# Fitting a nanobody to citrate lyase acyl carrier protein

A glutamate in an acidic loop is the landmark of this site on the bacterial citrate lyase acyl carrier protein. Beside it lie strands bearing tyrosine and aliphatic side chains. Every structure and outcome here is computed, and no affinity has been measured.

Target sequence: MEILKPAKAGTLESSDIYITIYPNESEGINIKLESIVMKQFGSQIKRVITKTLEEMGVENADVIAVDKGALDCTIQARVEAAAIRSSK

Starting nanobody: EVQLVESGGGLVQTGGSLRLSCTASGSISSFSYMGWYRQVPGTQYELVAGITRRGRTNYEDSVKGRFTISRDNAKNTLYLQMNSLKPEDTGMYYCAGFSPLSPDPSWGQGTQVTVSS

Numbering runs sequentially along each chain, without an antibody scheme. Each variant is built on, and compared with, the best design so far, called the parent sequence.

## D104M

Problem: The binder's D104, in CDR3, hydrogen-bonds to target Y18. Is D104M a predicted gain, loss or wash?

Solution: A loss, and the variant has no reliable pose. Methionine cannot reproduce the carboxylate's hydrogen bond, which may help hold this arrangement of CDR3.

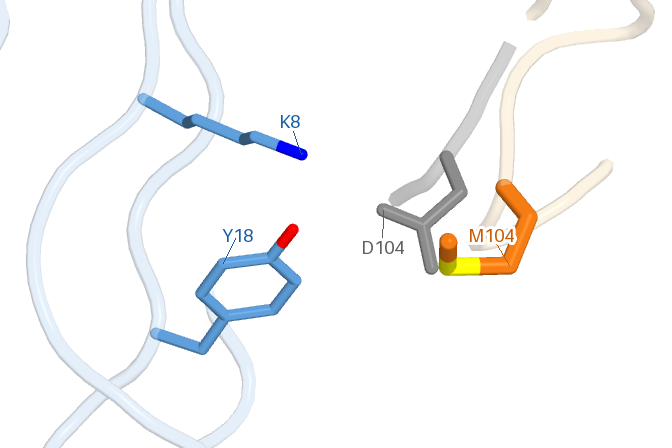
D104M near target K8 and Y18, with the old side chain gray, the new one orange and target residues blue. Dashes in these pictures mark polar contacts in a single prediction; a bond that most other predictions lack is treated as absent in the text.

## S32A+R53Y

Problem: Binder S32 in CDR1 rests against target Y22, while R53 in CDR2 grazes target E25, the landmark glutamate. Does S32A+R53Y hurt predicted binding?

Solution: Yes, severely, leaving the placement uncertain. Losing a positive charge beside the acidic loop could be responsible, but so could losing the serine hydroxyl.

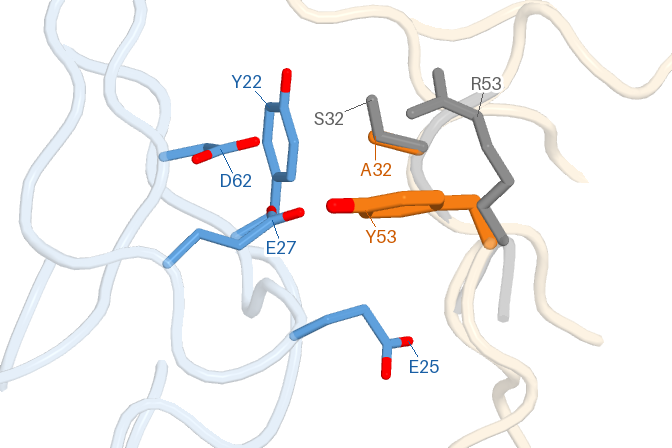
S32A+R53Y with target Y22, E25, E27 and D62.

## S32L+T52N+R54Y

Problem: Binder S32 meets target Y22. In CDR2, T52 and the backbone of R54 hydrogen-bond to target E25, and R54 forms a salt bridge with target E27. Would you keep S32L+T52N+R54Y or drop it?

Solution: Drop it; predicted binding suffers greatly, and no dependable pose emerges. Reshaping the contacts around E25 while removing a charge may be too disruptive, though no single replacement can be blamed.

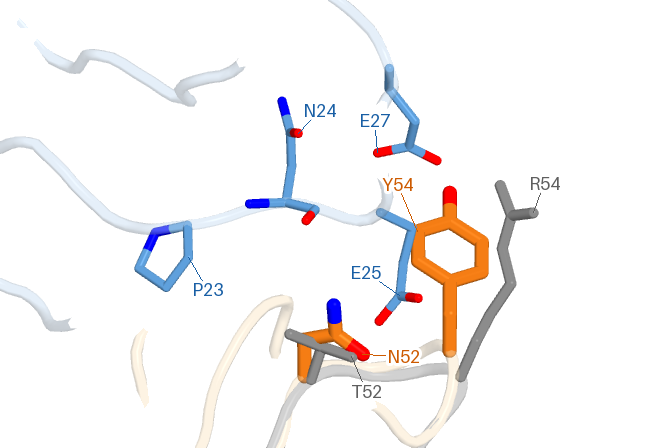
T52N and R54Y with target P23, N24, E25 and E27.

## Y33H+L101I+P103L

Problem: Binder Y33 in CDR1 lies against target P6 and P23. In CDR3, L101 brushes target K32, while P103 contacts target Y18, I64 and V66 and makes a backbone hydrogen bond to T20. How does Y33H+L101I+P103L compare with the parent sequence?

Solution: It is predicted to bind far more weakly, in no well-defined orientation. Histidine may cover the target's prolines less well than tyrosine, but the CDR3 replacements cloud that explanation.

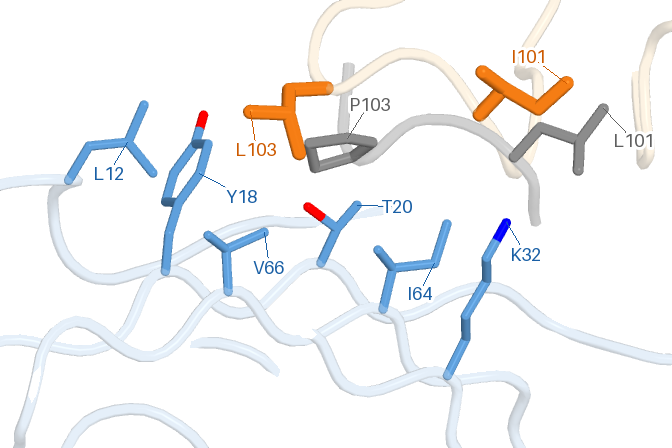
L101I and P103L with target Y18, T20, K32, I64 and V66.

## T52I

Problem: Binder T52 sits against target E25 and hydrogen-bonds to it. Does T52I come out as a gain, a loss or a wash?

Solution: A predicted loss, without a trustworthy pose. Isoleucine keeps the branched shape but adds bulk and lacks the hydroxyl, probably making it a poorer neighbour for glutamate.

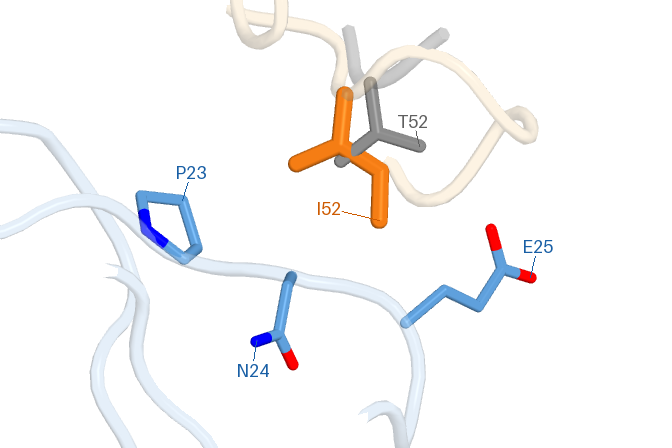
T52I beside target P23, N24 and E25.

## Y33F+G55D+P100A

Problem: Binder Y33 covers target P6 and P23. G55 in CDR2 only skims target E25, as P100 in CDR3 does target Y22, K32 and I64. Is Y33F+G55D+P100A expected to harm binding?

Solution: Yes, badly, and the complex cannot be modelled with confidence. Phenylalanine preserves the ring, but the new aspartate may repel the acidic loop. Replacing glycine and proline could also reshape the binder's loops, so the cause stays open.

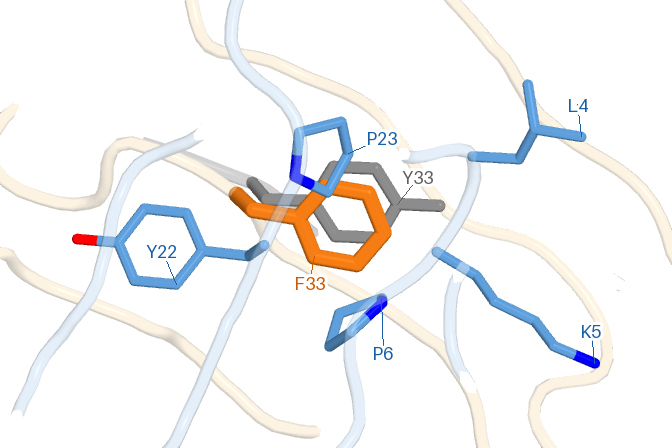
Y33F with target L4, K5, P6, Y22 and P23.

## R56S+N58S

Problem: In CDR2, binder R56 forms a salt bridge with target E2 and hydrogen-bonds to the backbone of target N24. Binder N58 touches target L4 and bonds to its backbone. Is R56S+N58S worth keeping?

Solution: No; computed binding falls sharply and the pose is unresolved. The serines are probably too short to reach these partners, and neither supplies arginine's charge.

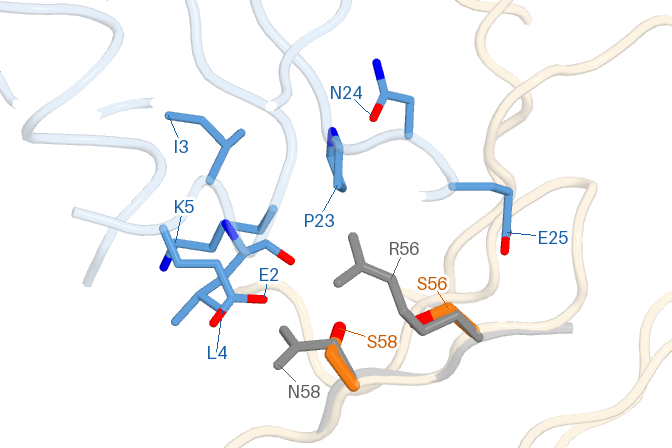
R56S+N58S with target E2, L4 and N24.

## R54K

Problem: Binder R54 leans on target E25, bonds to it through the backbone and pairs with target E27. How does R54K bind relative to the parent sequence?

Solution: About equally well in the prediction, so the parent sequence stays. Lysine retains both interactions with E25 but loses the salt bridge to E27. That particular bridge appears dispensable, at least while a long, positive side chain remains.

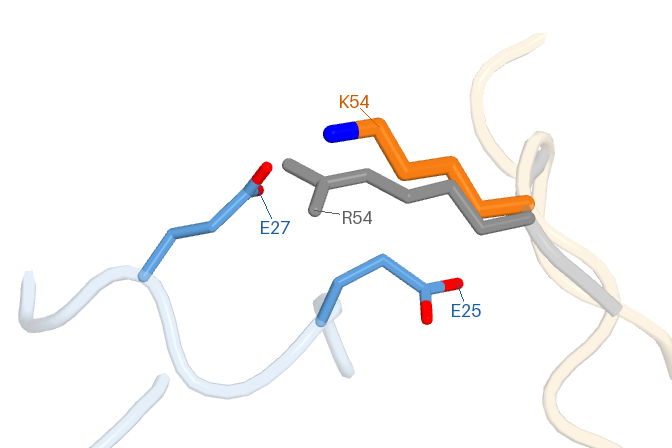
R54K beside target E25 and E27.

## R54Y+D104H

Problem: Binder R54 engages target E25 and E27, and binder D104 bonds to target Y18. Gain, loss or wash for R54Y+D104H?

Solution: A large predicted loss, with no convincing placement. Tyrosine gives up the charge that lysine preserved, and replacing D104 has already proved costly alone. Either replacement, or both, may contribute.

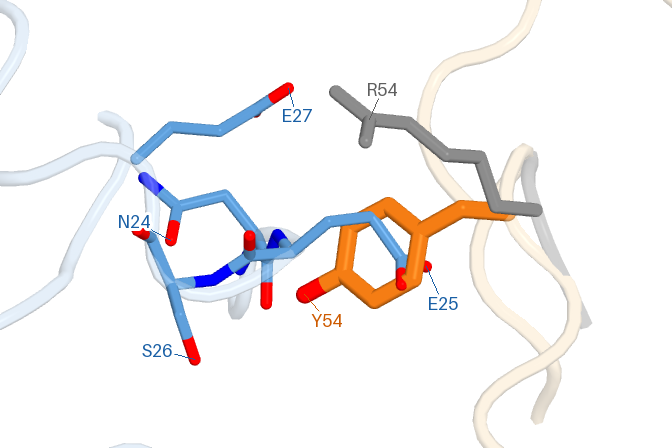
R54Y with target N24, E25, S26 and E27.

## P103M

Problem: Binder P103 rests on target Y18, I64 and V66, with its backbone bonded to target T20. Does P103M hurt predicted binding?

Solution: No, it helps greatly, and this variant becomes the parent sequence. M103 lies across target K32, L33, E34 and I64. Its long, flexible side chain plausibly suits the nonpolar parts of these strands, and the wider interface adjusts.

Binder S32 gains a hydrogen bond to target D62, binder T52 reaches target P23, and binder R53 forms a salt bridge with target E27. The hydrogen bonds from binder N58 to target L4 and binder D104 to target Y18 disappear, so neither is needed in this arrangement.

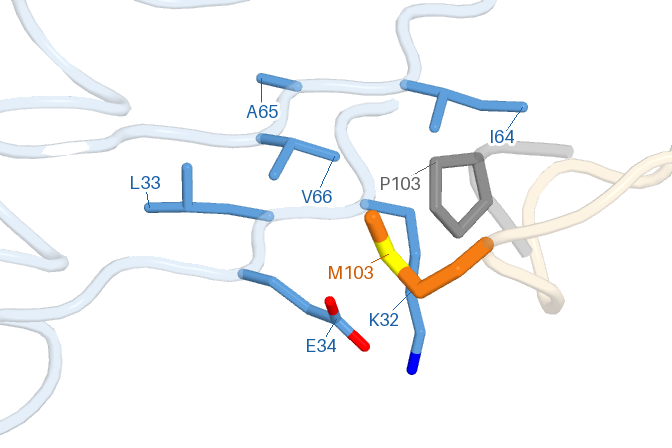
P103M with target K32, L33, E34, I64, A65 and V66.

## T52V

Problem: Binder T52 now touches target P23 and E25, still hydrogen-bonding to E25. Would you keep T52V or drop it?

Solution: Drop it; predicted binding declines. Valine keeps both packing contacts but loses the hydrogen bond. Binder R54 also loses a bond to target S26, and binder R56 no longer nestles against E25. Since valine closely matches threonine in size, the hydroxyl is the likely difference, consistent with T52I.

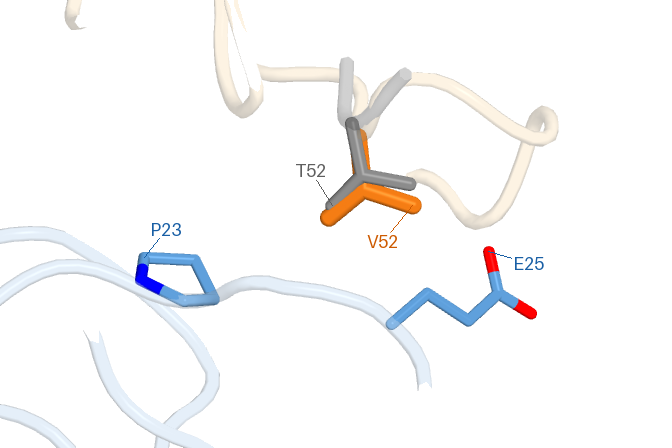
T52V beside target P23 and E25.

## Y33M

Problem: Binder Y33 now spans target P6, Y22 and P23. How does Y33M compare with the parent sequence?

Solution: Its expected binding is much weaker, and its position is uncertain. Proline and tyrosine rings pack well against a flat aromatic face, which methionine cannot offer. The earlier variant containing Y33F leaves open whether a ring alone suffices.

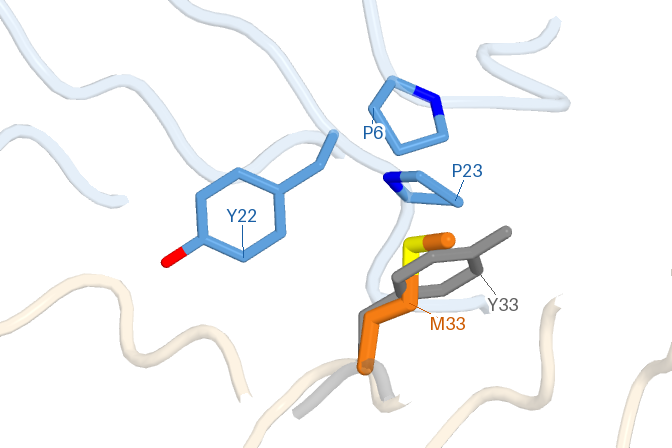
Y33M with target P6, Y22 and P23.

## Y33V+T52A

Problem: Binder Y33 contacts target P6, Y22 and P23, while binder T52 meets target P23 and bonds to E25. Is Y33V+T52A a gain, a loss or a wash?

Solution: A heavy predicted loss, lacking a credible pose. Both side chains shrink, removing the ring and the hydroxyl that single replacements suggest are useful.

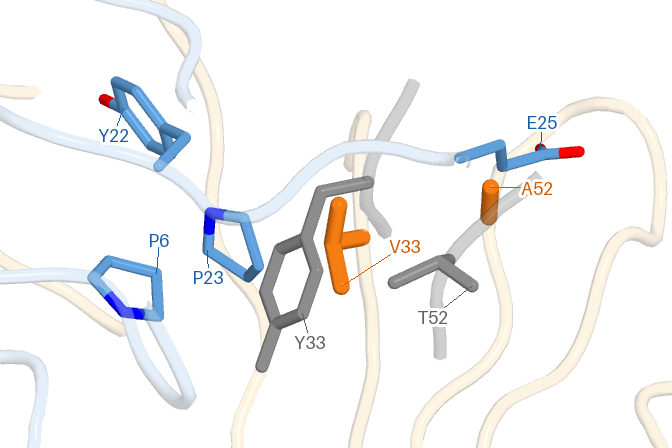
Y33V+T52A with target P6, Y22, P23 and E25.

## S30I+F98Y

Problem: Binder S30 in CDR1 has no persistent target contact, and F98 in CDR3 sits against target Y22. Does S30I+F98Y weaken modelled binding?

Solution: No, it helps, and both replacements enter the parent sequence. Y98 touches target P6 as well as Y22, I30 still has no lasting partner, and binder M103 loses contact with target L33. Wider coverage by the aromatic side chain may explain the gain, but an indirect effect of I30 cannot be excluded.

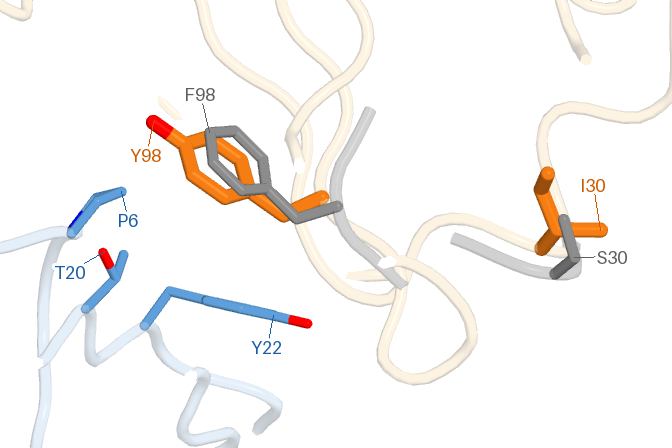
S30I+F98Y, with target P6, T20 and Y22 drawn.

## R54H+G55S+Y98L

Problem: Binder R54 rests against target E25, G55 just brushes it, and binder Y98 covers target P6 and Y22. Keep R54H+G55S+Y98L, or drop it?

Solution: Drop it; predicted binding is far poorer. Yet H54 touches target E25 and E27 and hydrogen-bonds to S26 and E27, S55 still skims E25, and L98 meets target Y22 and I64. Binder L47 and N58 gain contacts with target P6 and K5, respectively.

The backbone bond of binder S99 switches from target Y22 to K32, while binder T52 loses its packing against target E25 and binder R56 its backbone bond there. The contacts alone do not explain so large a fall; losing a positive charge and an aromatic ring may contribute.

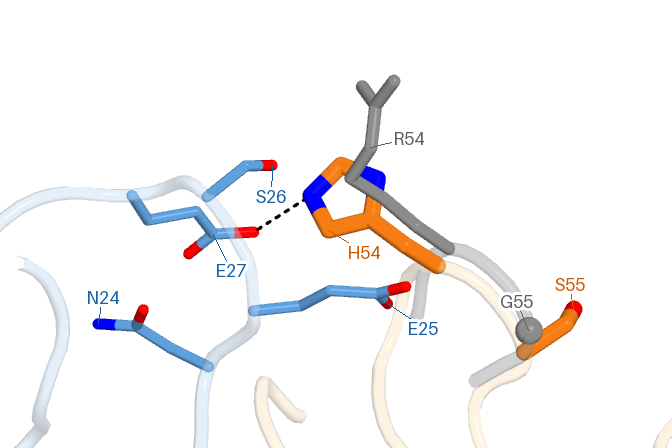
R54H and G55S with target N24, E25, S26 and E27.

## Y98F+S99N+P100R

Problem: In CDR3, binder Y98 contacts target P6 and Y22, the backbone of S99 bonds to target Y22, and P100 grazes target Y22, K32 and D62. How does Y98F+S99N+P100R compare with the parent sequence?

Solution: It is predicted to bind more tightly, and all three replacements are kept. R100 lies along target E27, N30 and D62, forming salt bridges with E27 and D62. F98 meets target Y22, D62 and I64, while N99 has no stable contact. Binder framework residue L47 picks up target P6, and binder N58 picks up target K5. Arginine's match to the acidic patch is a plausible reason, though no variant isolates it.

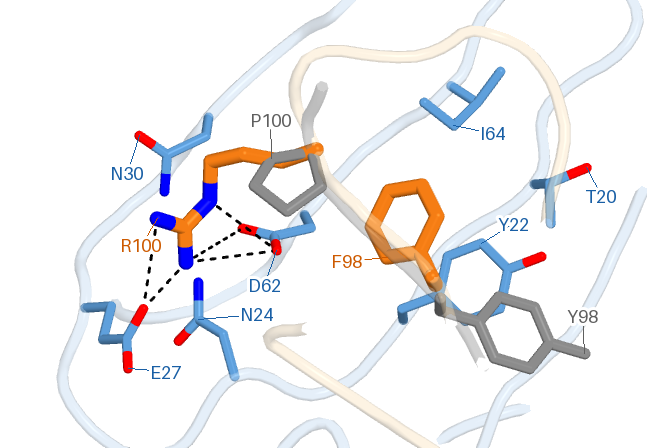
Y98F and P100R with target Y22, E27, N30, D62 and I64.

## The resulting design

The best design is the starting nanobody with S30I+S99N+P100R+P103M, position 98 having returned to phenylalanine. It has a confidently modelled interface and far better predicted binding than the start.

Final sequence: EVQLVESGGGLVQTGGSLRLSCTASGSISIFSYMGWYRQVPGTQYELVAGITRRGRTNYEDSVKGRFTISRDNAKNTLYLQMNSLKPEDTGMYYCAGFNRLSMDPSWGQGTQVTVSS

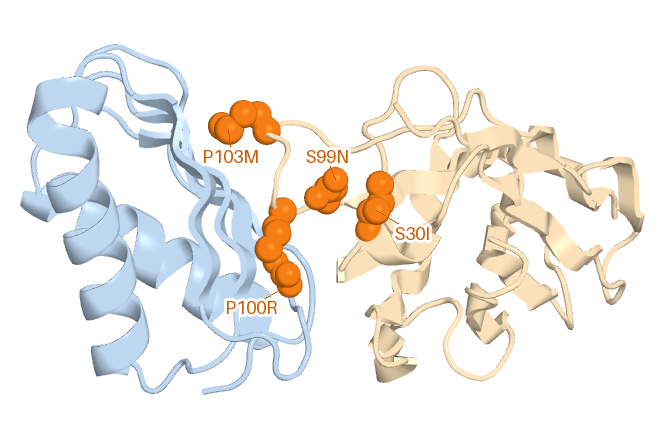
The whole final complex, with the target pale blue, the binder pale orange and side chains that differ from the start as orange spheres.

## What this target wants

The predictions favor a small hydroxyl side chain at binder position 52, bonded to target E25, with positive charges around it. Binder R53 pairs with target E27, R56 with target E2, and R100 with target E27 and D62. Position 54 accepts arginine or, as tested in the starting design, lysine.

For packing, they favor tyrosine at binder position 33 over target P6, Y22 and P23, an aromatic ring at 98 beside target Y22, and methionine at 103 across target K32, E34 and I64. That methionine brings the only gain traceable to a single replacement.

They disfavor nonpolar residues at binder position 52 and loss of the ring at 33. Removing CDR2 arginines without preserving their charge, adding an acid near target E25 and replacing binder S32, which bonds to target D62, also look unwise, although that evidence comes only from combined replacements.